Tuning a small helical binder against a HicB family antitoxin

A tryptophan sits on a helix at the binding site of this target, a HicB family antitoxin from the Terrabacteria group. The site also takes in a proline and glycine loop, a short strand and several acidic side chains.

Target sequence: MTEKNLDYYLTLPYPIRVYPEPDGSGYTAEVVDLPGCITCADTMPELWDMIEDAKHGWLELALADGNSIPEPSSPSVNEELSGKLTVRVPRSLHRKLIEQAQREGVSLNQFINASLAETIGLKRAA

Starting minibinder, 66 residues: RRQRFNRRYRAFRDALEQYAPDEPTGDQALKFLVAHSRRRFPDPDQRAEMIALLEQRAAKLKALYQ

Here is the predicted structure of the unmutated complex.
């Protein structure tokens, strides 16, 4: 095998994160290491089919464009120590974060990092 | 019902924004739309509505960041 093709990536153990909707109406899933590989469904069996289809389509597009494809190497270590954190927030909170970052003249990422660091620093006062 | 459409729109919007975060009407975003929109929104009326909502959001985000 001289190149990594679609079948190669389909065999890799990409972790999938699932978020149940609070009102019980459905589920959202994302492939953690593939930015934009997100779908939803009303039931878990449908969700599985939908996220596998989304992964298939994501990989096909990336291969067709010649884009680099992230691999899930050592996912437990990378998830704990990479500095990469993935959370899903309510839309209203997401809007407030964007608005506040703009008021302070920083990026969304910078604002979130500063807010988290402040919270952790306050606990060190004890 | 509109609840299923709204959920599908939000998931697709989030996917597009993660795939092409810097330019919502750029080349990467267009490629994503071409590759995925018909599969995720097979009904052409719903697909047109989804595209209109994405365009409104892109305009709002550009206005927000000046």
């Amino acid at each position: 095998m001289t190149e990594k093709n679609l079948d190669y990536y389909l065999t890799l153990p990409y972790p999938i994160r699932v978020y149940p909707e609070p009102d019980g109406s459905g589920y959202t899933a994302e492939v953690v290491d593939l930015p934009g590989c997100i779908t939803c469904a009303d039931t878990m069996p449908e969700l599985w089919d939908m996220i596998e289809d989304a992964k298939h389509g994501w990989l096909e597009l990336a291969l067709a464009d010649g884009n680099s494809i992230p691999e899930p190497s050592s996912p437990s270590v990378n998830e704990e120590l990479s500095g990469k954190l993935t959370v899903r927030v309510p839309r209203s909170l997401h809007r407030k974060l964007i608005e506040q970052a703009q008021r302070e003249g920083v990026s969304l990422n910078q604002f979130i990092n500063a807010s988290l660091a402040e919270t952790i620093g306050l606990k060190r006062a004890a | 019902r509109r609840q299923r459409f709204n959920r599908r729109y939000r998931a697709f919007r989030d996917a597009l924004e993660q795939y092409a975060p810097d330019e919502p009407t750029g080349d990467q975003a267009l490629k994503f739309l071409v590759a995925h929109s018909r599969r995720r929104f097979p009904d052409p009326d719903q697909r047109a509505e989804m595209i209109a909502l994405l365009e409104q959001r892109a305009a709002k985000l550009k206005a927000l960041y000046q």

All structures and outcomes here are computed predictions, and none has been tested in the laboratory.

At the start, the binder's first helix runs from target D42 past I38 to W58, while its second lies along the target helix bearing D53, L61 and D65. Each round makes substitutions in the template, meaning the best design so far, and is judged against it. Substituted positions always belong to the binder.

Problem: What happens with Y to Q at position 19 together with K to I at position 31?

Solution: Predicted affinity falls sharply, and the template stays. Binder Y19, on the first helix, rests against target W58 and L61 and hydrogen bonds to N67, while K31, on the second, forms a salt bridge with target D65. The variant cannot be placed reliably. Losing the ring, the charge or both could be responsible.

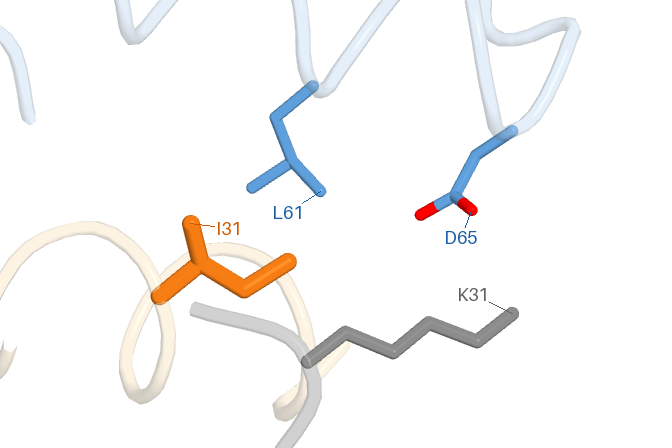
K to I at position 31 is laid onto the earlier pose, with the old side chain gray, the new one orange and target L61 and D65 blue. Only one of the repeated predictions is pictured each time, with dashes for its possible hydrogen bonds; the text follows the consensus of the predictions, so the two can differ.

Problem: How does the binder fare with A to L at position 15 and Q to F at position 18?

Solution: It is predicted to bind more weakly, so neither is kept. In the template's first helix, A15 sits against target G36 and I38, and Q18 touches P35 and I38 while hydrogen bonding to the G36 backbone. The variant's pose is uncertain. Leucine may crowd the loop, and phenylalanine cannot supply that hydrogen bond, but their effects are not separated.

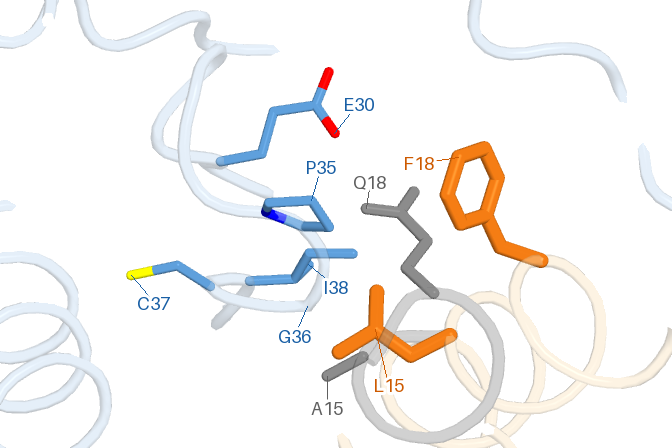
A to L at position 15 and Q to F at position 18 are overlaid on the earlier pose beside target E30, P35, G36, C37 and I38.

Problem: What follows from R to S at position 1 and K to E at position 60?

Solution: Predicted affinity rises, and this variant becomes the template. Neither the terminal position 1 nor position 60, on the third helix, contacts the target steadily before or after. Binder R7 loses some packing against target S25, which does not explain the gain.

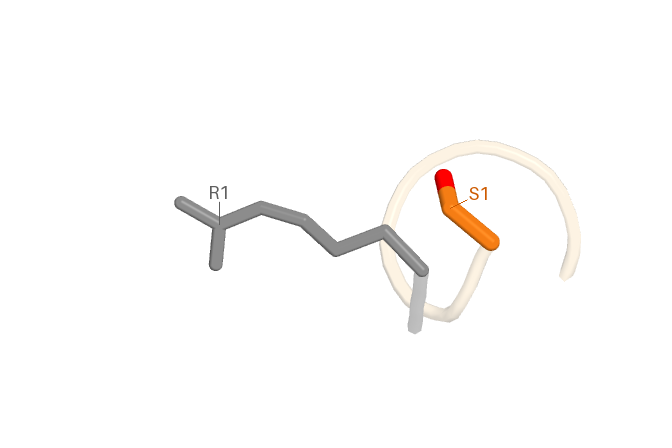
R to S at position 1 appears with no target residue near enough to draw.

Problem: What does K to V at position 31 do?

Solution: Predicted affinity is far lower, and lysine stays. K31 both leans on target D65 and pairs with its charge, whereas the valine variant has no dependable pose. As the only substitution, it suggests that this spot needs lysine's reach, its positive charge or both.

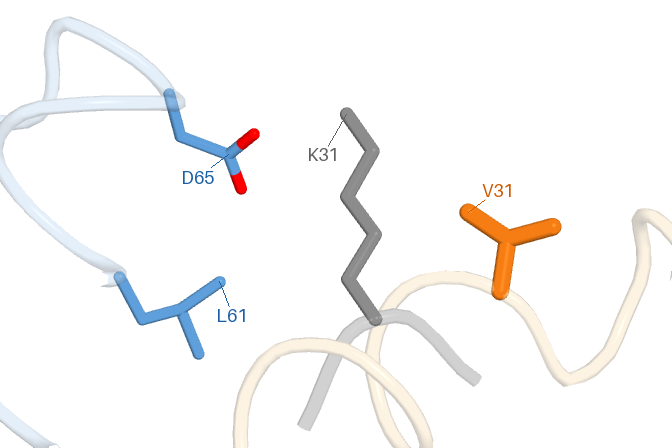
K to V at position 31 is set onto the earlier pose near target L61 and D65.

Problem: Does D to E at position 14 make a difference?

Solution: Predicted affinity is about the same, and the template is retained. Aspartate, on the first helix, only grazes target I38. Glutamate, one carbon longer with the same charge, settles against it, so an added contact need not bring a benefit.

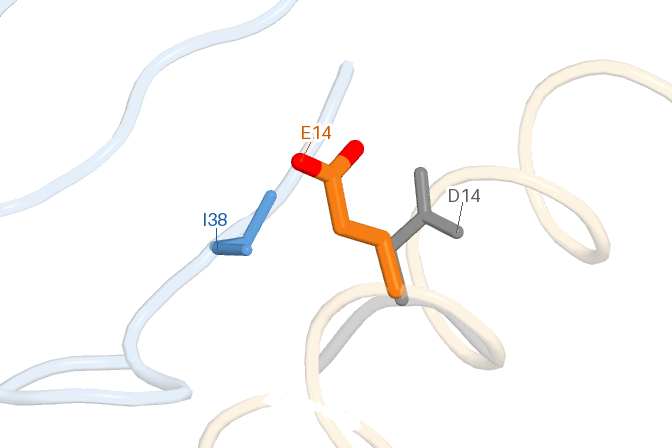
D to E at position 14 is shown beside target I38.

Problem: What comes of R to N at position 4?

Solution: Predicted affinity falls, so arginine remains. Near the start of the first helix, R4 forms a salt bridge with target D42. Asparagine still hydrogen bonds to D42 but is neutral, which suggests that the charge attraction matters.

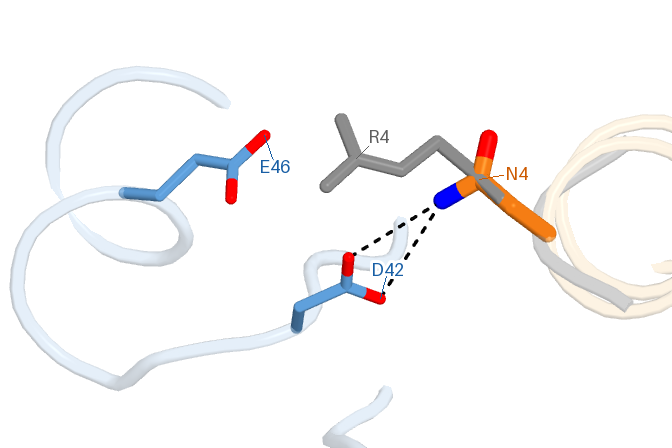
R to N at position 4 is shown with target D42 and E46.

Problem: How does K to W at position 31 compare with the template?

Solution: The variant is predicted to bind much more weakly and is set aside. No trustworthy pose emerges. Tryptophan is large but cannot replace lysine's salt bridge to target D65, so bulk appears to serve no better than valine's compact shape.

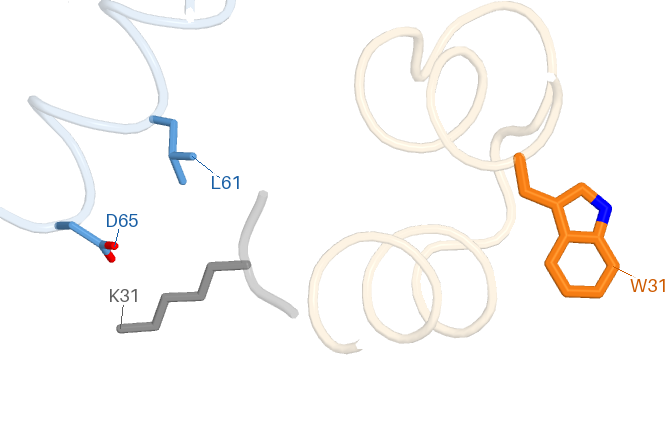
K to W at position 31 is overlaid on the earlier pose by target L61 and D65.

Problem: What is the effect of R to K at position 7?

Solution: Predicted affinity is lower, and R7 stays. Both side chains reach from the first helix to touch target E21 and C40 and pair with D42. Arginine hydrogen bonds to target S25, and with lysine that bond goes to the S25 backbone. Arginine's broad, flat head may fit better, though such similar contacts leave the cause unclear.

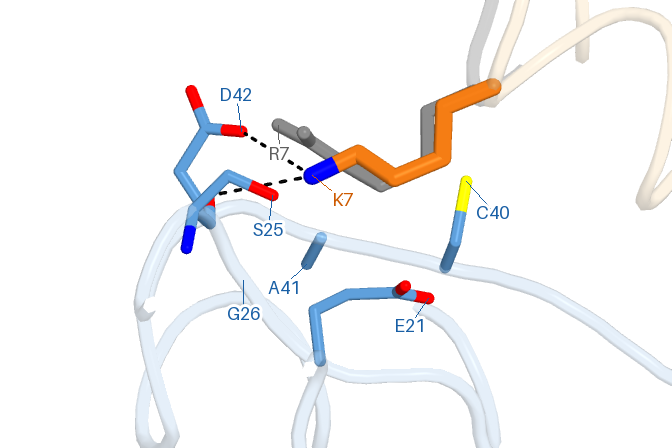
R to K at position 7 appears among target E21, S25, G26, C40, A41 and D42.

Problem: What about R to N at position 10 with A to F at position 15?

Solution: Predicted affinity falls steeply, and both are discarded. On the first helix, R10 merely brushes target E21, while A15 lies against G36 and I38. The variant has no reliable placement. Both rounds that enlarge position 15 do poorly, which hints at limited room, but each carries a second substitution.

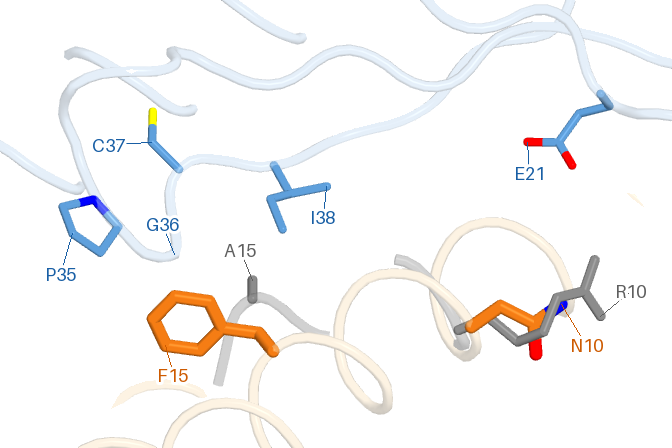
R to N at position 10 and A to F at position 15 are laid onto the earlier pose with target E21, P35, G36, C37 and I38.

Problem: How does the design respond to H to S at position 36?

Solution: It is predicted to bind more weakly, so histidine is kept. H36, on the second helix, lies over target G57, while serine makes no lasting contact. The binder shifts: F12 meets target I38, and Y19 and A29 meet P35, but A11 leaves T39 and C40, and A15 leaves G36. Serine is probably too short to fill the space above the glycine.

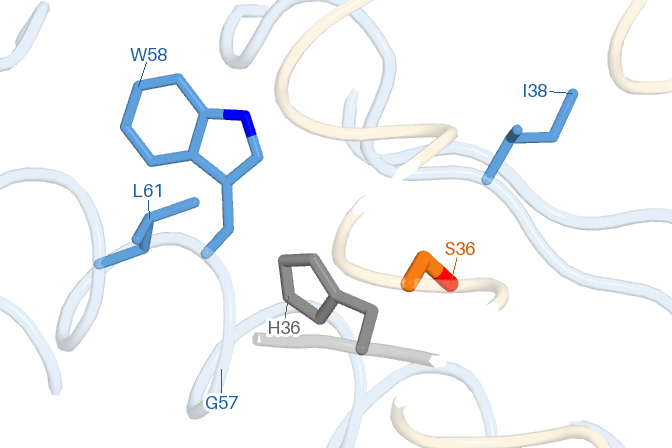
H to S at position 36 is shown with target I38, G57, W58 and L61.

Problem: What happens with A to V at position 29?

Solution: Predicted affinity rises greatly, giving a new template. Alanine, on the second helix, has no steady partner, but valine nestles against target P35 and G36. Its two extra methyl groups plausibly suit the proline ring and the exposed glycine backbone. The pose shifts too: binder F12 gains target I38, and Y19 gains P35 and G36, while R7 loses C40, and A11 loses T39 and C40.

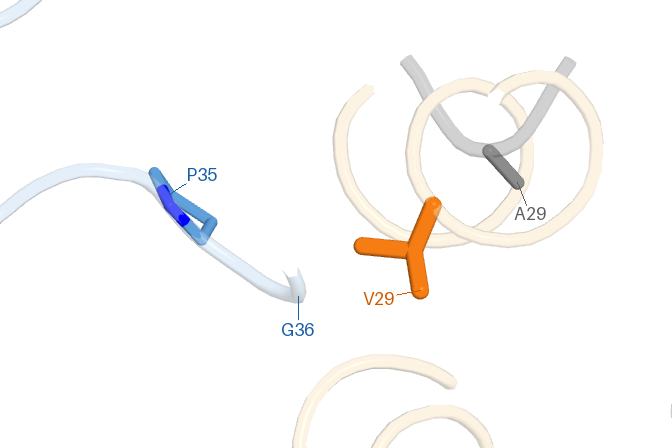
A to V at position 29 is shown by target P35 and G36, with the old binder laid onto the new pose.

Problem: What results from A to W at position 11 plus K to W at position 31?

Solution: Predicted affinity is much lower, and the template stands. In it, A11 on the first helix skims target T28 and I38, and K31 rests on L61 while pairing with D65. The variant's pose is unresolved. Tryptophan at position 31 is damaging alone in an earlier round, so the part played by position 11 is unknown.

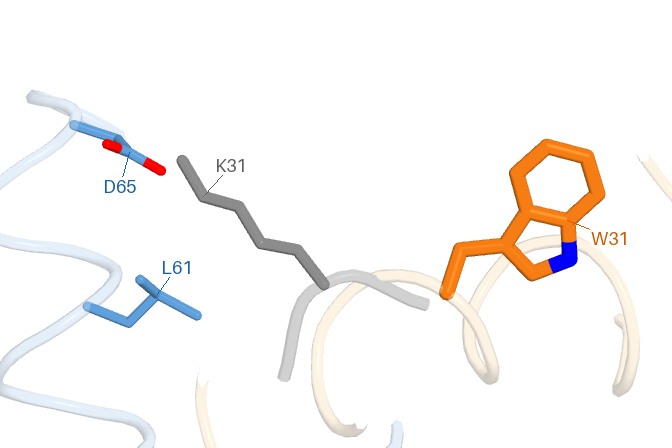
K to W at position 31 is placed on the earlier pose next to target L61 and D65.

Problem: What does L to D at position 33 bring?

Solution: A large fall in predicted affinity follows, so leucine stays. L33, on the second helix, only lightly touches target G36 and I38, yet the aspartate variant cannot be positioned with confidence. A charge may be costly beside this nonpolar patch, or may unsettle the binder's own fold.

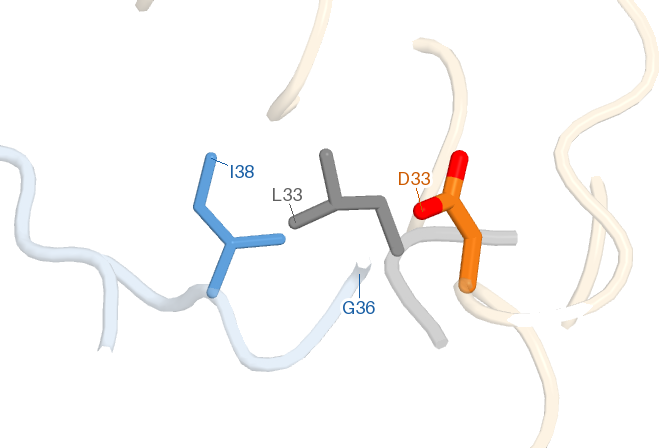
L to D at position 33 is shown near target G36 and I38.

Problem: How does P to A at position 24 turn out?

Solution: The variant is predicted to bind more tightly and becomes the template. Neither residue, early in the second helix, holds a target contact. Elsewhere, binder R4 gains a salt bridge with target E46, and Q28 loses a hydrogen bond to target N67. Removing proline's rigid ring may let the backbone adjust, an indirect effect.

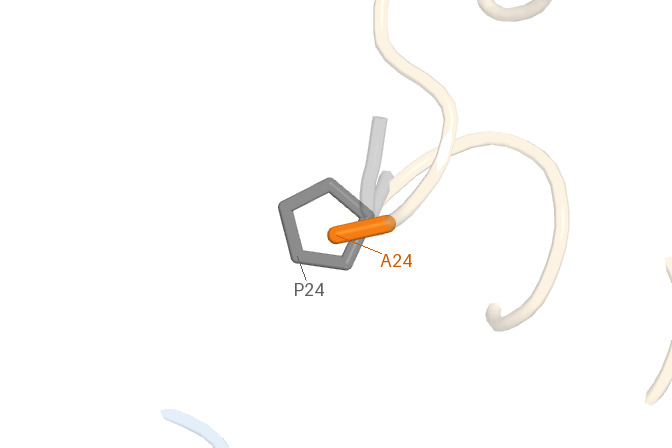
P to A at position 24 is shown with no target residue within drawing range.

Problem: What follows from T to F at position 25?

Solution: Predicted affinity falls, and threonine is retained. T25, on the second helix, touches target P35, and phenylalanine adds W58 and P70. Binder F12, Q28 and F41 also gain target T39, A62 and M50, respectively. However, R4 loses its bridge to E46, Q28 leaves N67 and V29 leaves P35. The ring may displace interactions worth more than those it adds.

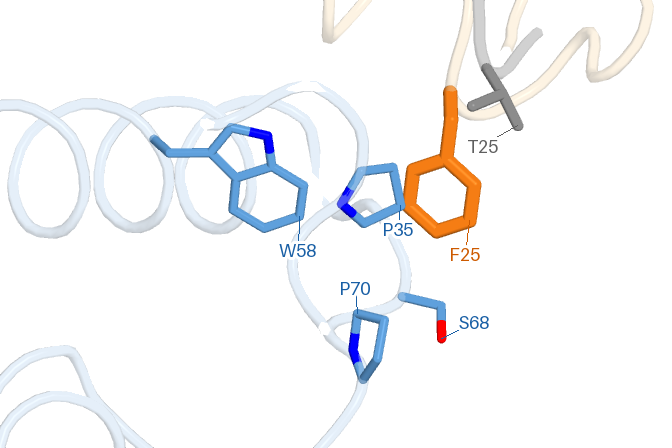
T to F at position 25 appears with target P35, W58, S68 and P70.

Problem: What do R to G at position 4 and F to M at position 32 do together?

Solution: Predicted affinity is lower, and neither is carried forward. Glycine gives up R4's salt bridges to target D42 and E46. On the second helix, F32 spans target G36, C37, A54, G57, W58 and L61, whereas methionine meets W58, L61 and A62 and misses the loop. Binder Y19 also leaves target G36, and Q28 leaves N67. Either substitution could account for the decline.

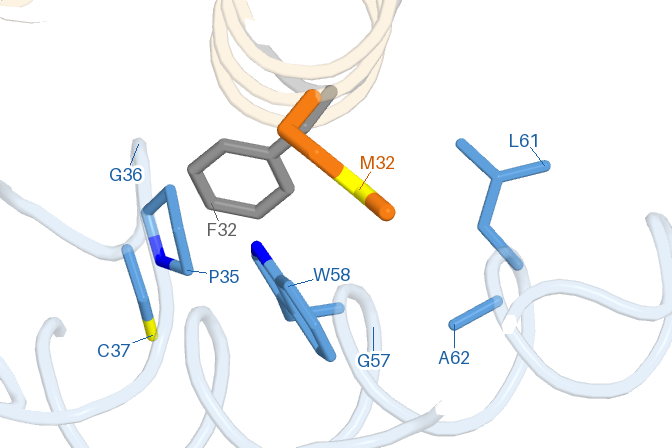
F to M at position 32 is shown among target P35, G36, C37, G57, W58, L61 and A62.

The best design overall carries R to S at position 1, P to A at position 24, A to V at position 29 and K to E at position 60. Its predicted affinity is far higher than the start's, and its interface is modelled with confidence.

Final sequence: SRQRFNRRYRAFRDALEQYAPDEATGDQVLKFLVAHSRRRFPDPDQRAEMIALLEQRAAELKALYQ

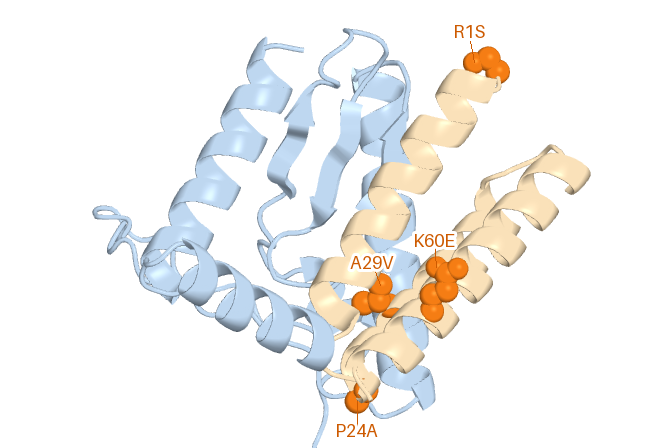
The whole final complex shows the target in pale blue and the binder in pale orange, with side chains that differ from the start as orange spheres.

For this target, the predictions favor a nonpolar center bordered by positive charges. In the center, binder V29 and Y19 cover target P35 and G36, F12 meets I38, F32 spans the loop and the W58 helix, and H36 hydrogen bonds to T39. Single substitutions support valine over alanine at position 29, leucine over aspartate at 33 and histidine over serine at 36. The case for F12, Y19 and F32 rests mainly on contacts, as does that for binder L64 and Y65 against target P90.

Around the edge, the predictions favor lysine at position 31 facing target D65, arginine at 4 facing D42 and E46, and arginine at 7 beside S25. Binder R39 and R40 both pair with target D53, though neither is varied. The changes to avoid are neutral replacements at positions 4 and 31, an acid at 33, a very short side chain at 36, a bulky ring at 25 and, less certainly, a large residue at 15.